The target is the pyrroloquinoline quinone biosynthesis peptide chaperone PqqD, from Alphaproteobacteria.

Target sequence: MTDSAVPRFATGMKFRFDTVRERWVVLGPERLFLPDETAVEVLKLVDGQRSLDDIADALAARFDAPRETIAVDVAAMLRDLAEKGAIRL

Starting nanobody, numbered sequentially along the chain: QVQLQESGGGLVQAGGSLRLSCAASGYSVRRLAVGWYRQAPGKEREFVAAIKLLSVTSYADSVKGRFTISRDNAKNTVYLQMNSLKPEDTAVYYCAAADVLDPDLEYWGQGTQVTVSS

Co-folded model of the target and the binder:
């Protein structure tokens, strides 16, 4: 079920463009994450509807890396964010 | 504790090749943007190449077409394949990494010397 998991931002976490920092952020009551450009592209697909497999498929259409590399990178990043309380899987 | 260990430097004649390795411990390279930087004596440290999430790569203009950066997640290691080496590539090469979610989590190796003789 891990690859069929459907990630969503945890309650109180917001993924938004911060005009002061001029970058996308993940902002919560006690945490701030500053994803880099490619991490931002993964997070733009976290919508509570796309599974991890759906996200990997969408990114494989846009990036030259093998689909399996993309899938592992996506899962690792989103699991790390889940461990830190920013995302629910 | 996260550590980066460079290896693969040495002396090589112009036109030759070397492969540098940056082995990470205590942290997965999947969670890092990893780059190579170099510093020749009396010069500022300069960017060489980087590999980011989703295997996105970038290169300094001076090395494009000659150097290739890659990542082996199973070995938790990033490589810099350096071909067609020139004397001007002589420098100490540093591996550096930053967490893809927190740029304040930045790590540097101690460097490996590359010397290209004519």
């Amino acid at each position: 079920m891990t690859d069929s998991a459907v990630p969503r931002f945890a309650t109180g976490m917001k993924f938004r463009f911060d005009t002061v920092r001029e970058r996308w952020v993940v902002l919560g009551p006690e945490r701030l994450f500053l994803p880099d450009e490619t991490a931002v592209e993964v997070l733009k697909l976290v919508d509570g509807q796309r599974s991890l497999d759906d996200i990997a498929d969408a990114l494989a259409a846009r990036f030259d890396a093998p689909r399996e590399t993309i899938a592992v990178d996506v899962a690792a990043m989103l699991r790390d964010l889940a461990e830190k309380g920013a995302i629910r899987l | 504790q996260v550590q980066l260990q460079e290896s693969g430097g040495g002396l090589v004649q112009a036109g030759g090749s070397l492969r540098l390795s940056c082995a990470a411990s205590g942290y997965s390279v999947r969670r890092l943007a990893v780059g190579w930087y170099r510093q020749a004596p009396g010069k500022e440290r300069e960017f060489v190449a980087a590999i980011k999430l989703l295997s996105v790569t970038s290169y300094a203009d001076s090395v494009k077409g000659r150097f290739t950066i890659s990542r082996d997640n199973a070995k938790n290691t990033v490589y810099l394949q350096m071909n067609s080496l020139k004397p001007e590539d002589t420098a100490v090469y540093y591996c550096a990494a930053a967490d893809v979610l927190d740029p304040d989590l930045e790590y540097w190796g101690q460097g490996t010397q590359v010397t290209v003789s004519s």

All structures here are models, and every effect on binding is predicted from them rather than measured.

The first variant is R31→Y + L54→F. In the nanobody's CDR1, R31 makes a salt bridge with the target's D80, close to the like charge of K84. In CDR2, L54 sits among the target's V42, L59, F63 and I70, its backbone hydrogen-bonded to D73. Computed binding drops sharply. Y31 gives up the salt bridge and rests on A76, while F54 keeps the leucine's contacts and adds T38, D73 and V74. The lost charge pair, an oversized ring, or both could be responsible.

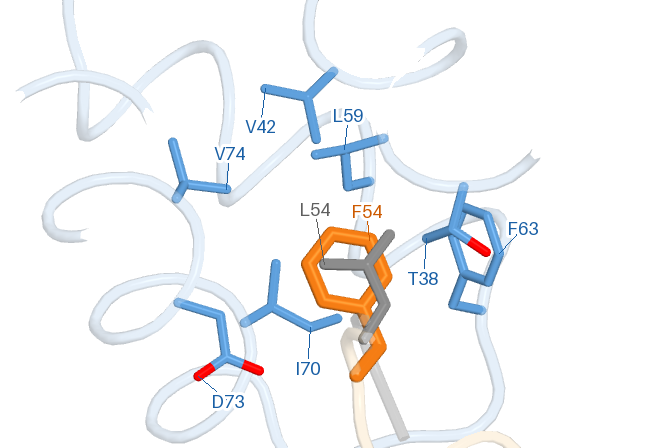
L54→F among the target's V42, L59, F63 and I70, with the old side chain gray, the new one orange and target residues blue. Dashes in these pictures mark polar contacts in a single prediction; some don't hold up in repeat predictions, and the text doesn't count them.

R31→K + K52→R alters the partner of the target's D80 and a CDR2 lysine that grazes its E37 and T38. The variant ranks higher and becomes the incumbent. K31 keeps the salt bridge and no longer shows the close approach to K84, R52 brushes D36 and T38, and the binder's R30 loses touch with A76. Less repulsion is a plausible reason, though either substitution could contribute.

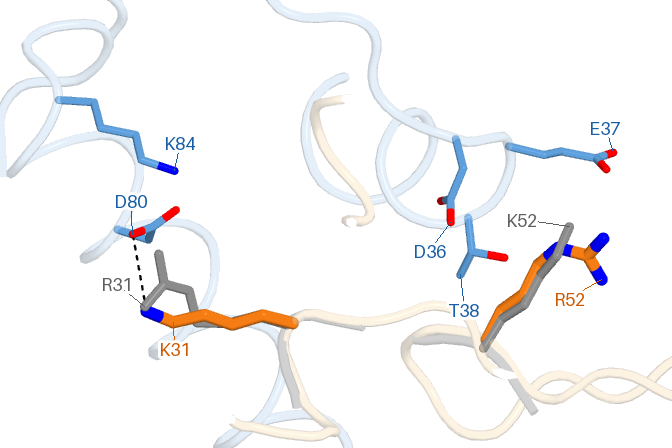
R31→K + K52→R with the target's D36, E37, T38, D80 and K84.

Next comes L54→Q + V56→D, in CDR2. L54 lies in its hydrophobic pocket, now also touching the target's T38, and V56 leans on F63. The calculation strongly disfavors the pair. No reliable binding mode emerges, so the new contacts are unknown, but an amide and a carboxylate would probably pay heavily to shed water against this nonpolar surface.

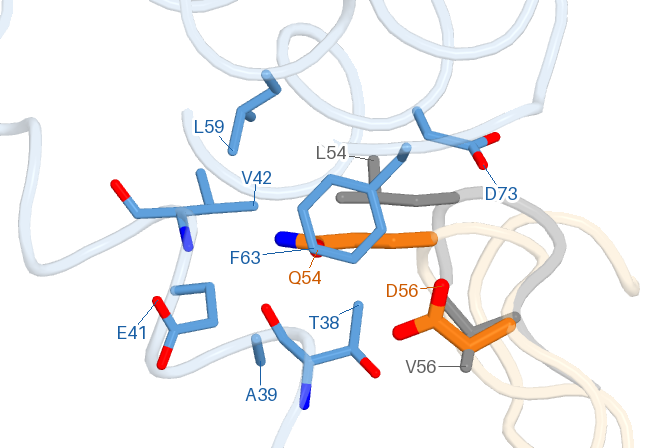
L54→Q + V56→D laid onto the earlier design's pose, near the target's V42, L59, F63 and D73.

L53→R changes the neighboring CDR2 leucine, which rests against the target's T38, A39 and D73. This is predicted to bind far worse, and the model cannot place it with confidence. Despite the nearby aspartate, the site seems to need compact hydrophobic packing more than a long, charged side chain.

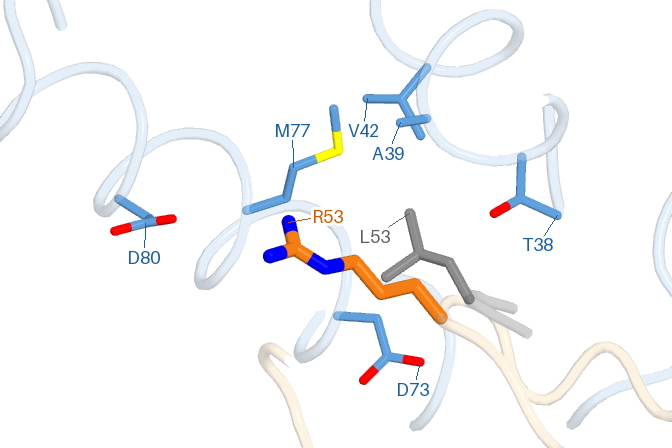
L53→R beside the target's T38, A39, D73 and M77.

L54→N + L101→Y pairs the pocket position with one in CDR3, where L101 contacts the target's P35, M77 and L81 and makes a backbone-to-backbone hydrogen bond with L34. The variant ranks far lower. Its placement is uncertain; asparagine would likely leave the pocket underfilled and polar, and tyrosine may crowd the other site.

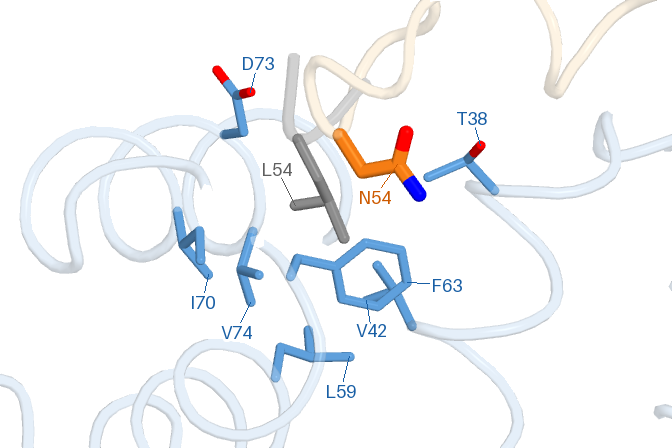
L54→N laid onto the earlier design's pose, among the target's V42, L59, F63 and I70.

In L53→Y + L101→A, one leucine comes from the target's T38, A39 and D73, the other from its P35, M77 and L81. A much weaker binder is expected, with no trustworthy complex to inspect. Tyrosine may be too bulky and alanine too small, but their effects cannot be separated.

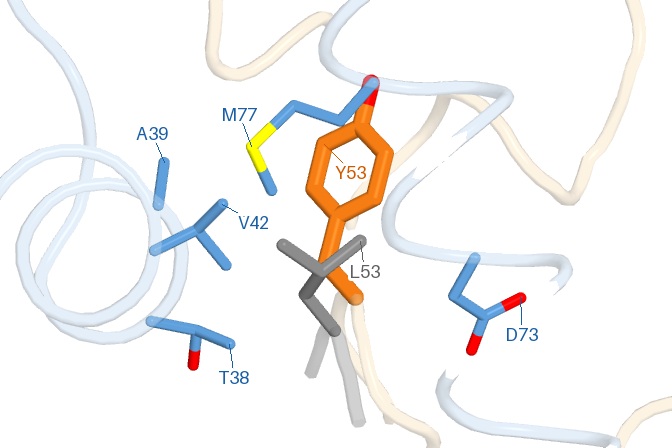
L53→Y with the target's T38, A39, V42, D73 and M77.

R30→I + S55→A replaces a CDR1 arginine lying on the target's V72 and a CDR2 serine in glancing contact with A65, T69 and D73. Computed binding goes up, and both substitutions are carried forward. I30 settles against D73, A55 keeps the serine's light contacts, and the binder's L53 now reaches M77. Less polar side chains may let the loops seat better against the target's helices, though neither change is tested alone.

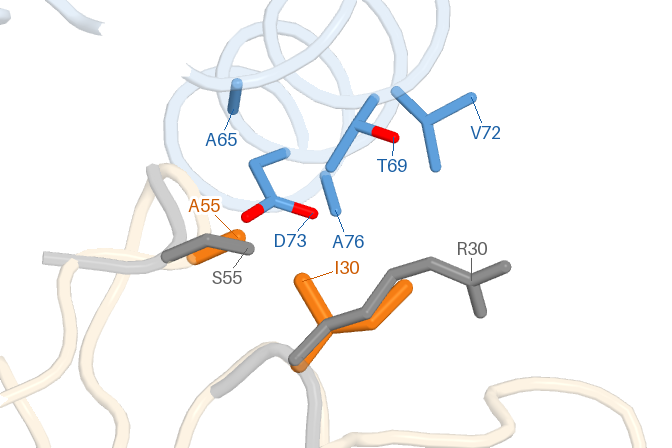
R30→I + S55→A with the target's A65, T69, V72, D73 and A76.

L54→N + L101→Y is then tried on this new incumbent, where L54 occupies the same pocket and L101 touches the target's L34, P35 and L81. It is heavily disfavored by the calculation. Again no dependable pose results, suggesting that the changes at binder positions 30 and 55 cannot compensate for replacing these leucines.

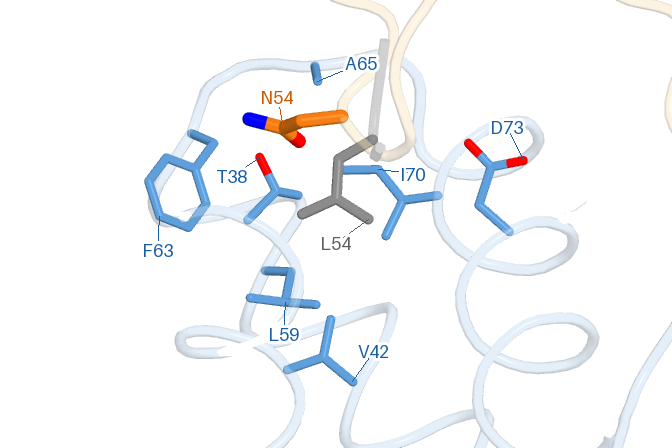
L54→N among the target's T38, V42, L59, F63 and I70.

Y27→H + L53→F involves a CDR1 tyrosine that skims the target's K84 and the leucine spanning its T38, A39, D73 and M77. The prediction is for worse binding. H27 makes no consistent contact. F53 retains the leucine's partners and adds V42 and a backbone hydrogen bond to T38, but the binder's L54 loses L59. The ring may gain its contacts by unseating its neighbor, although H27 could share the blame.

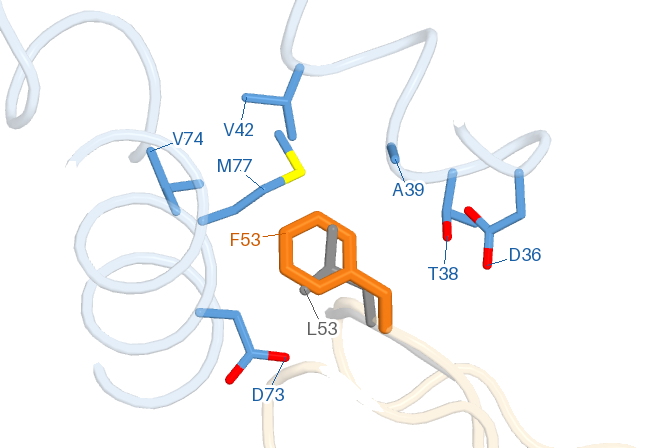
L53→F with the target's T38, A39, V42, D73 and M77.

V100→I lengthens a CDR3 side chain that lies against the target's D36, where the two backbones share a hydrogen bond. The variant is expected to be a stronger binder and takes over as incumbent. I100 preserves both interactions and also reaches M77. The extra carbon probably fills a small hydrophobic gap while the branched shape keeps the backbone in place.

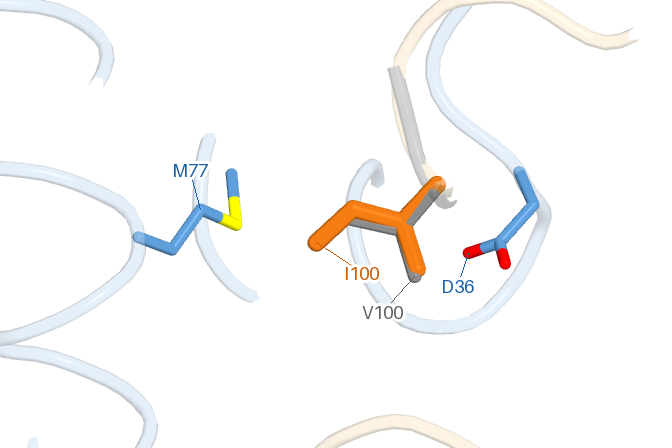
V100→I with the target's D36 and M77.

With Y27→L + L101→N, the tyrosine being replaced lightly touches the target's D80 and K84, and the leucine nestles against F33, P35 and L81. This one ranks lower. L27 has no lasting contact, and N101 holds the backbone bond to L34 and the contact with L81 but lets go of F33 and P35. Lost hydrophobic packing is the likelier cause, given how little Y27 touches.

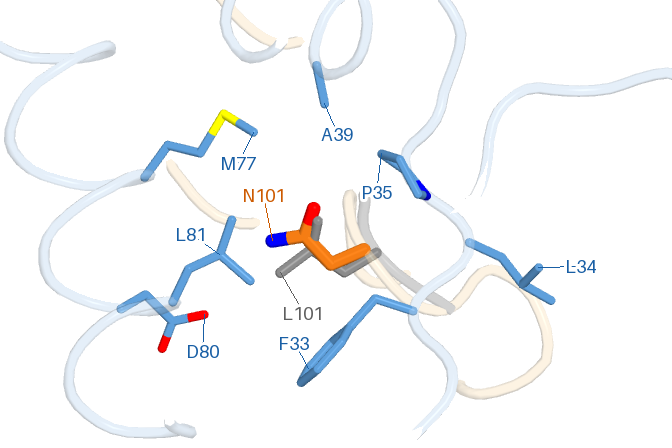
L101→N with the target's F33, L34, P35 and L81.

L54→E + P103→S changes the pocket leucine and a CDR3 proline resting on the target's L34. Computed binding falls steeply, and the model settles on no convincing arrangement. Burying a carboxylate among nonpolar residues, close to the target's D73, should be costly, and losing the proline may also loosen CDR3.

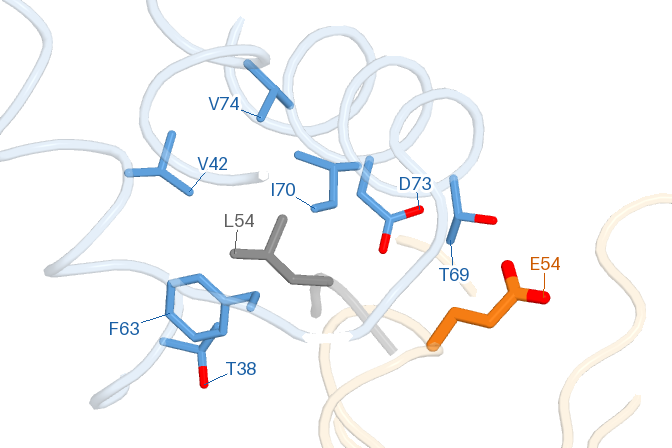
L54→E laid onto the earlier design's pose, near the target's V42, F63, I70 and D73.

L54→F now appears alone, at the position enclosed by the target's T38, V42, L59, F63 and I70. It is predicted to bind much worse. The ring keeps these partners and the backbone bond, and adds packing against D73 and V74, while the binder's L53 loses M77. Phenylalanine is therefore enough to cause a large loss, perhaps by crowding the pocket. Touching more of the target need not mean fitting it better.

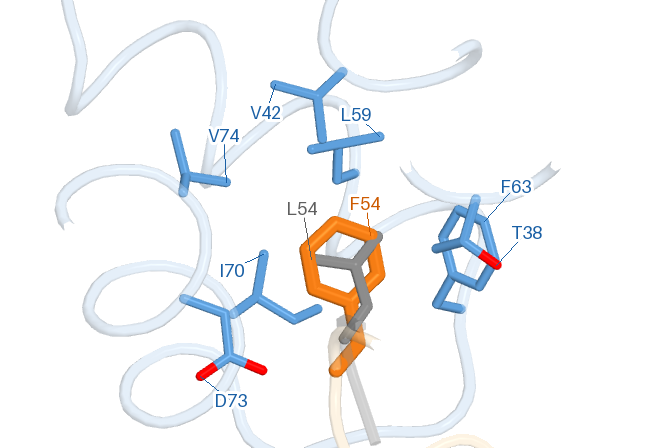
L54→F with the target's V42, L59, F63, I70, D73 and V74.

A55→I enlarges a CDR2 residue that only brushes the target's A65, T69 and D73. The ranking is essentially unchanged, so the incumbent stays. I55 sits more firmly on A65 and T69, but the binder's L53 slips off M77, and the gain and loss may cancel.

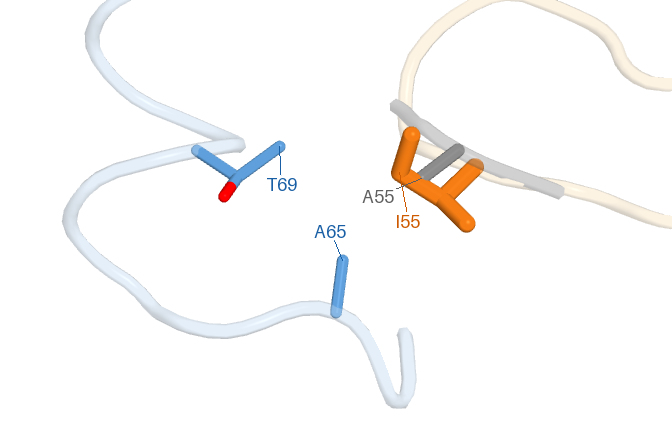
A55→I against the target's A65 and T69.

L54→R + I100→R puts arginines in place of the pocket leucine and the isoleucine touching the target's D36 and M77. The variant ranks far below the incumbent. Both backbone hydrogen bonds survive, yet R54 abandons the pocket for T69, R100 loses M77, and the binder's L53 loses A39 and M77. Neither arginine forms a salt bridge with the nearby aspartates, so little appears to repay the lost hydrophobic contact.

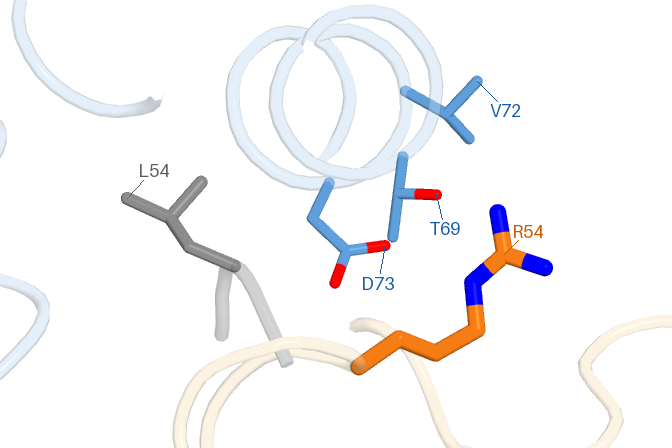
L54→R, with the old binder laid onto the new pose, beside the target's T69, V72 and D73.

A33→R + A55→L swaps a CDR1 alanine just within reach of the target's D36 and the CDR2 alanine near A65, T69 and D73. Computed binding stays about level, and neither change is kept. R33 still only grazes D36. L55 lies against A65 and T69, while the binder's L53 loses M77 and its L54 loses V42. As with isoleucine, bulk at 55 seems to trade one contact for another.

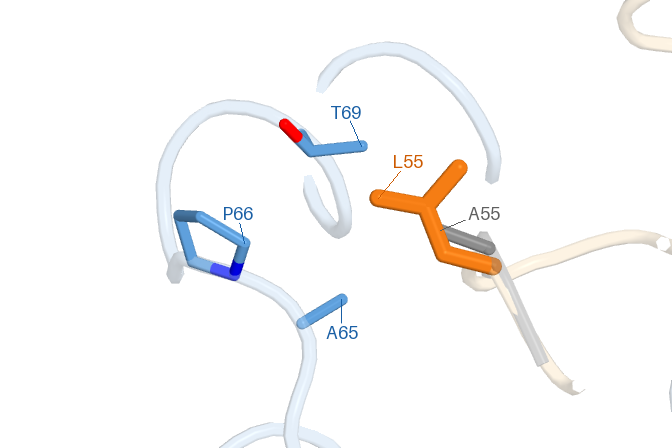
A55→L with the target's A65, P66 and T69.

Y27→K + L101→I replaces the tyrosine at the edge of the target's D80 and K84 and the leucine against F33, P35 and L81. The calculation has no real preference, leaving the incumbent in place. K27 makes no persistent contact, while I101 keeps all of the leucine's interactions and adds K84. A similarly sized aliphatic residue appears acceptable at 101, and Y27 seems to contribute little.

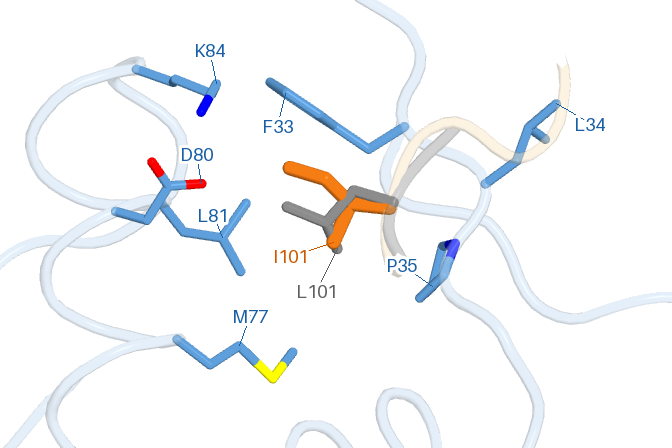
L101→I with the target's F33, L34, P35, L81 and K84.

The best design overall is the incumbent established by V100→I. It carries R30→I + R31→K + K52→R + S55→A + V100→I and ranks far above the starting nanobody. In its confidently modelled interface, R52 forms a salt bridge with the target's D36, and I30 touches both D73 and A76.

Final sequence: QVQLQESGGGLVQAGGSLRLSCAASGYSVIKLAVGWYRQAPGKEREFVAAIRLLAVTSYADSVKGRFTISRDNAKNTVYLQMNSLKPEDTAVYYCAAADILDPDLEYWGQGTQVTVSS

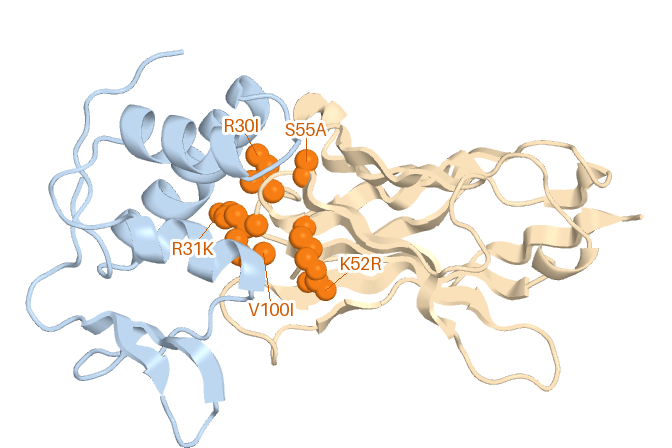
The final complex, with the target pale blue, the binder pale orange and side chains that differ from the start as orange spheres.

For this target, the predictions favor well-fitted aliphatic side chains on CDR2 and CDR3. Binder position 54 wants leucine, set among the target's T38, V42, L59, F63 and I70, with its backbone bonded to D73; every variant replacing it ranks far lower. Position 53 also does best as leucine, against the target's T38, A39, D73 and M77, and V56 covers F63. In CDR3, isoleucine at 100 reaches the target's M77, leucine or isoleucine at 101 meets F33, P35 and L81, and P103 rests on L34. The backbones of 100 and 101 bond to the target's D36 and L34.

Around this core, the favored design pairs its K31, R52 and framework R71 with the target's D80, D36 and D73, respectively. It has isoleucine at 30 and alanine at 55, where larger residues bring no predicted gain. The calculations argue against polar or charged side chains at the hydrophobic positions, even with a target aspartate nearby, and against aromatic rings at 53 and 54, even when they touch more of the target.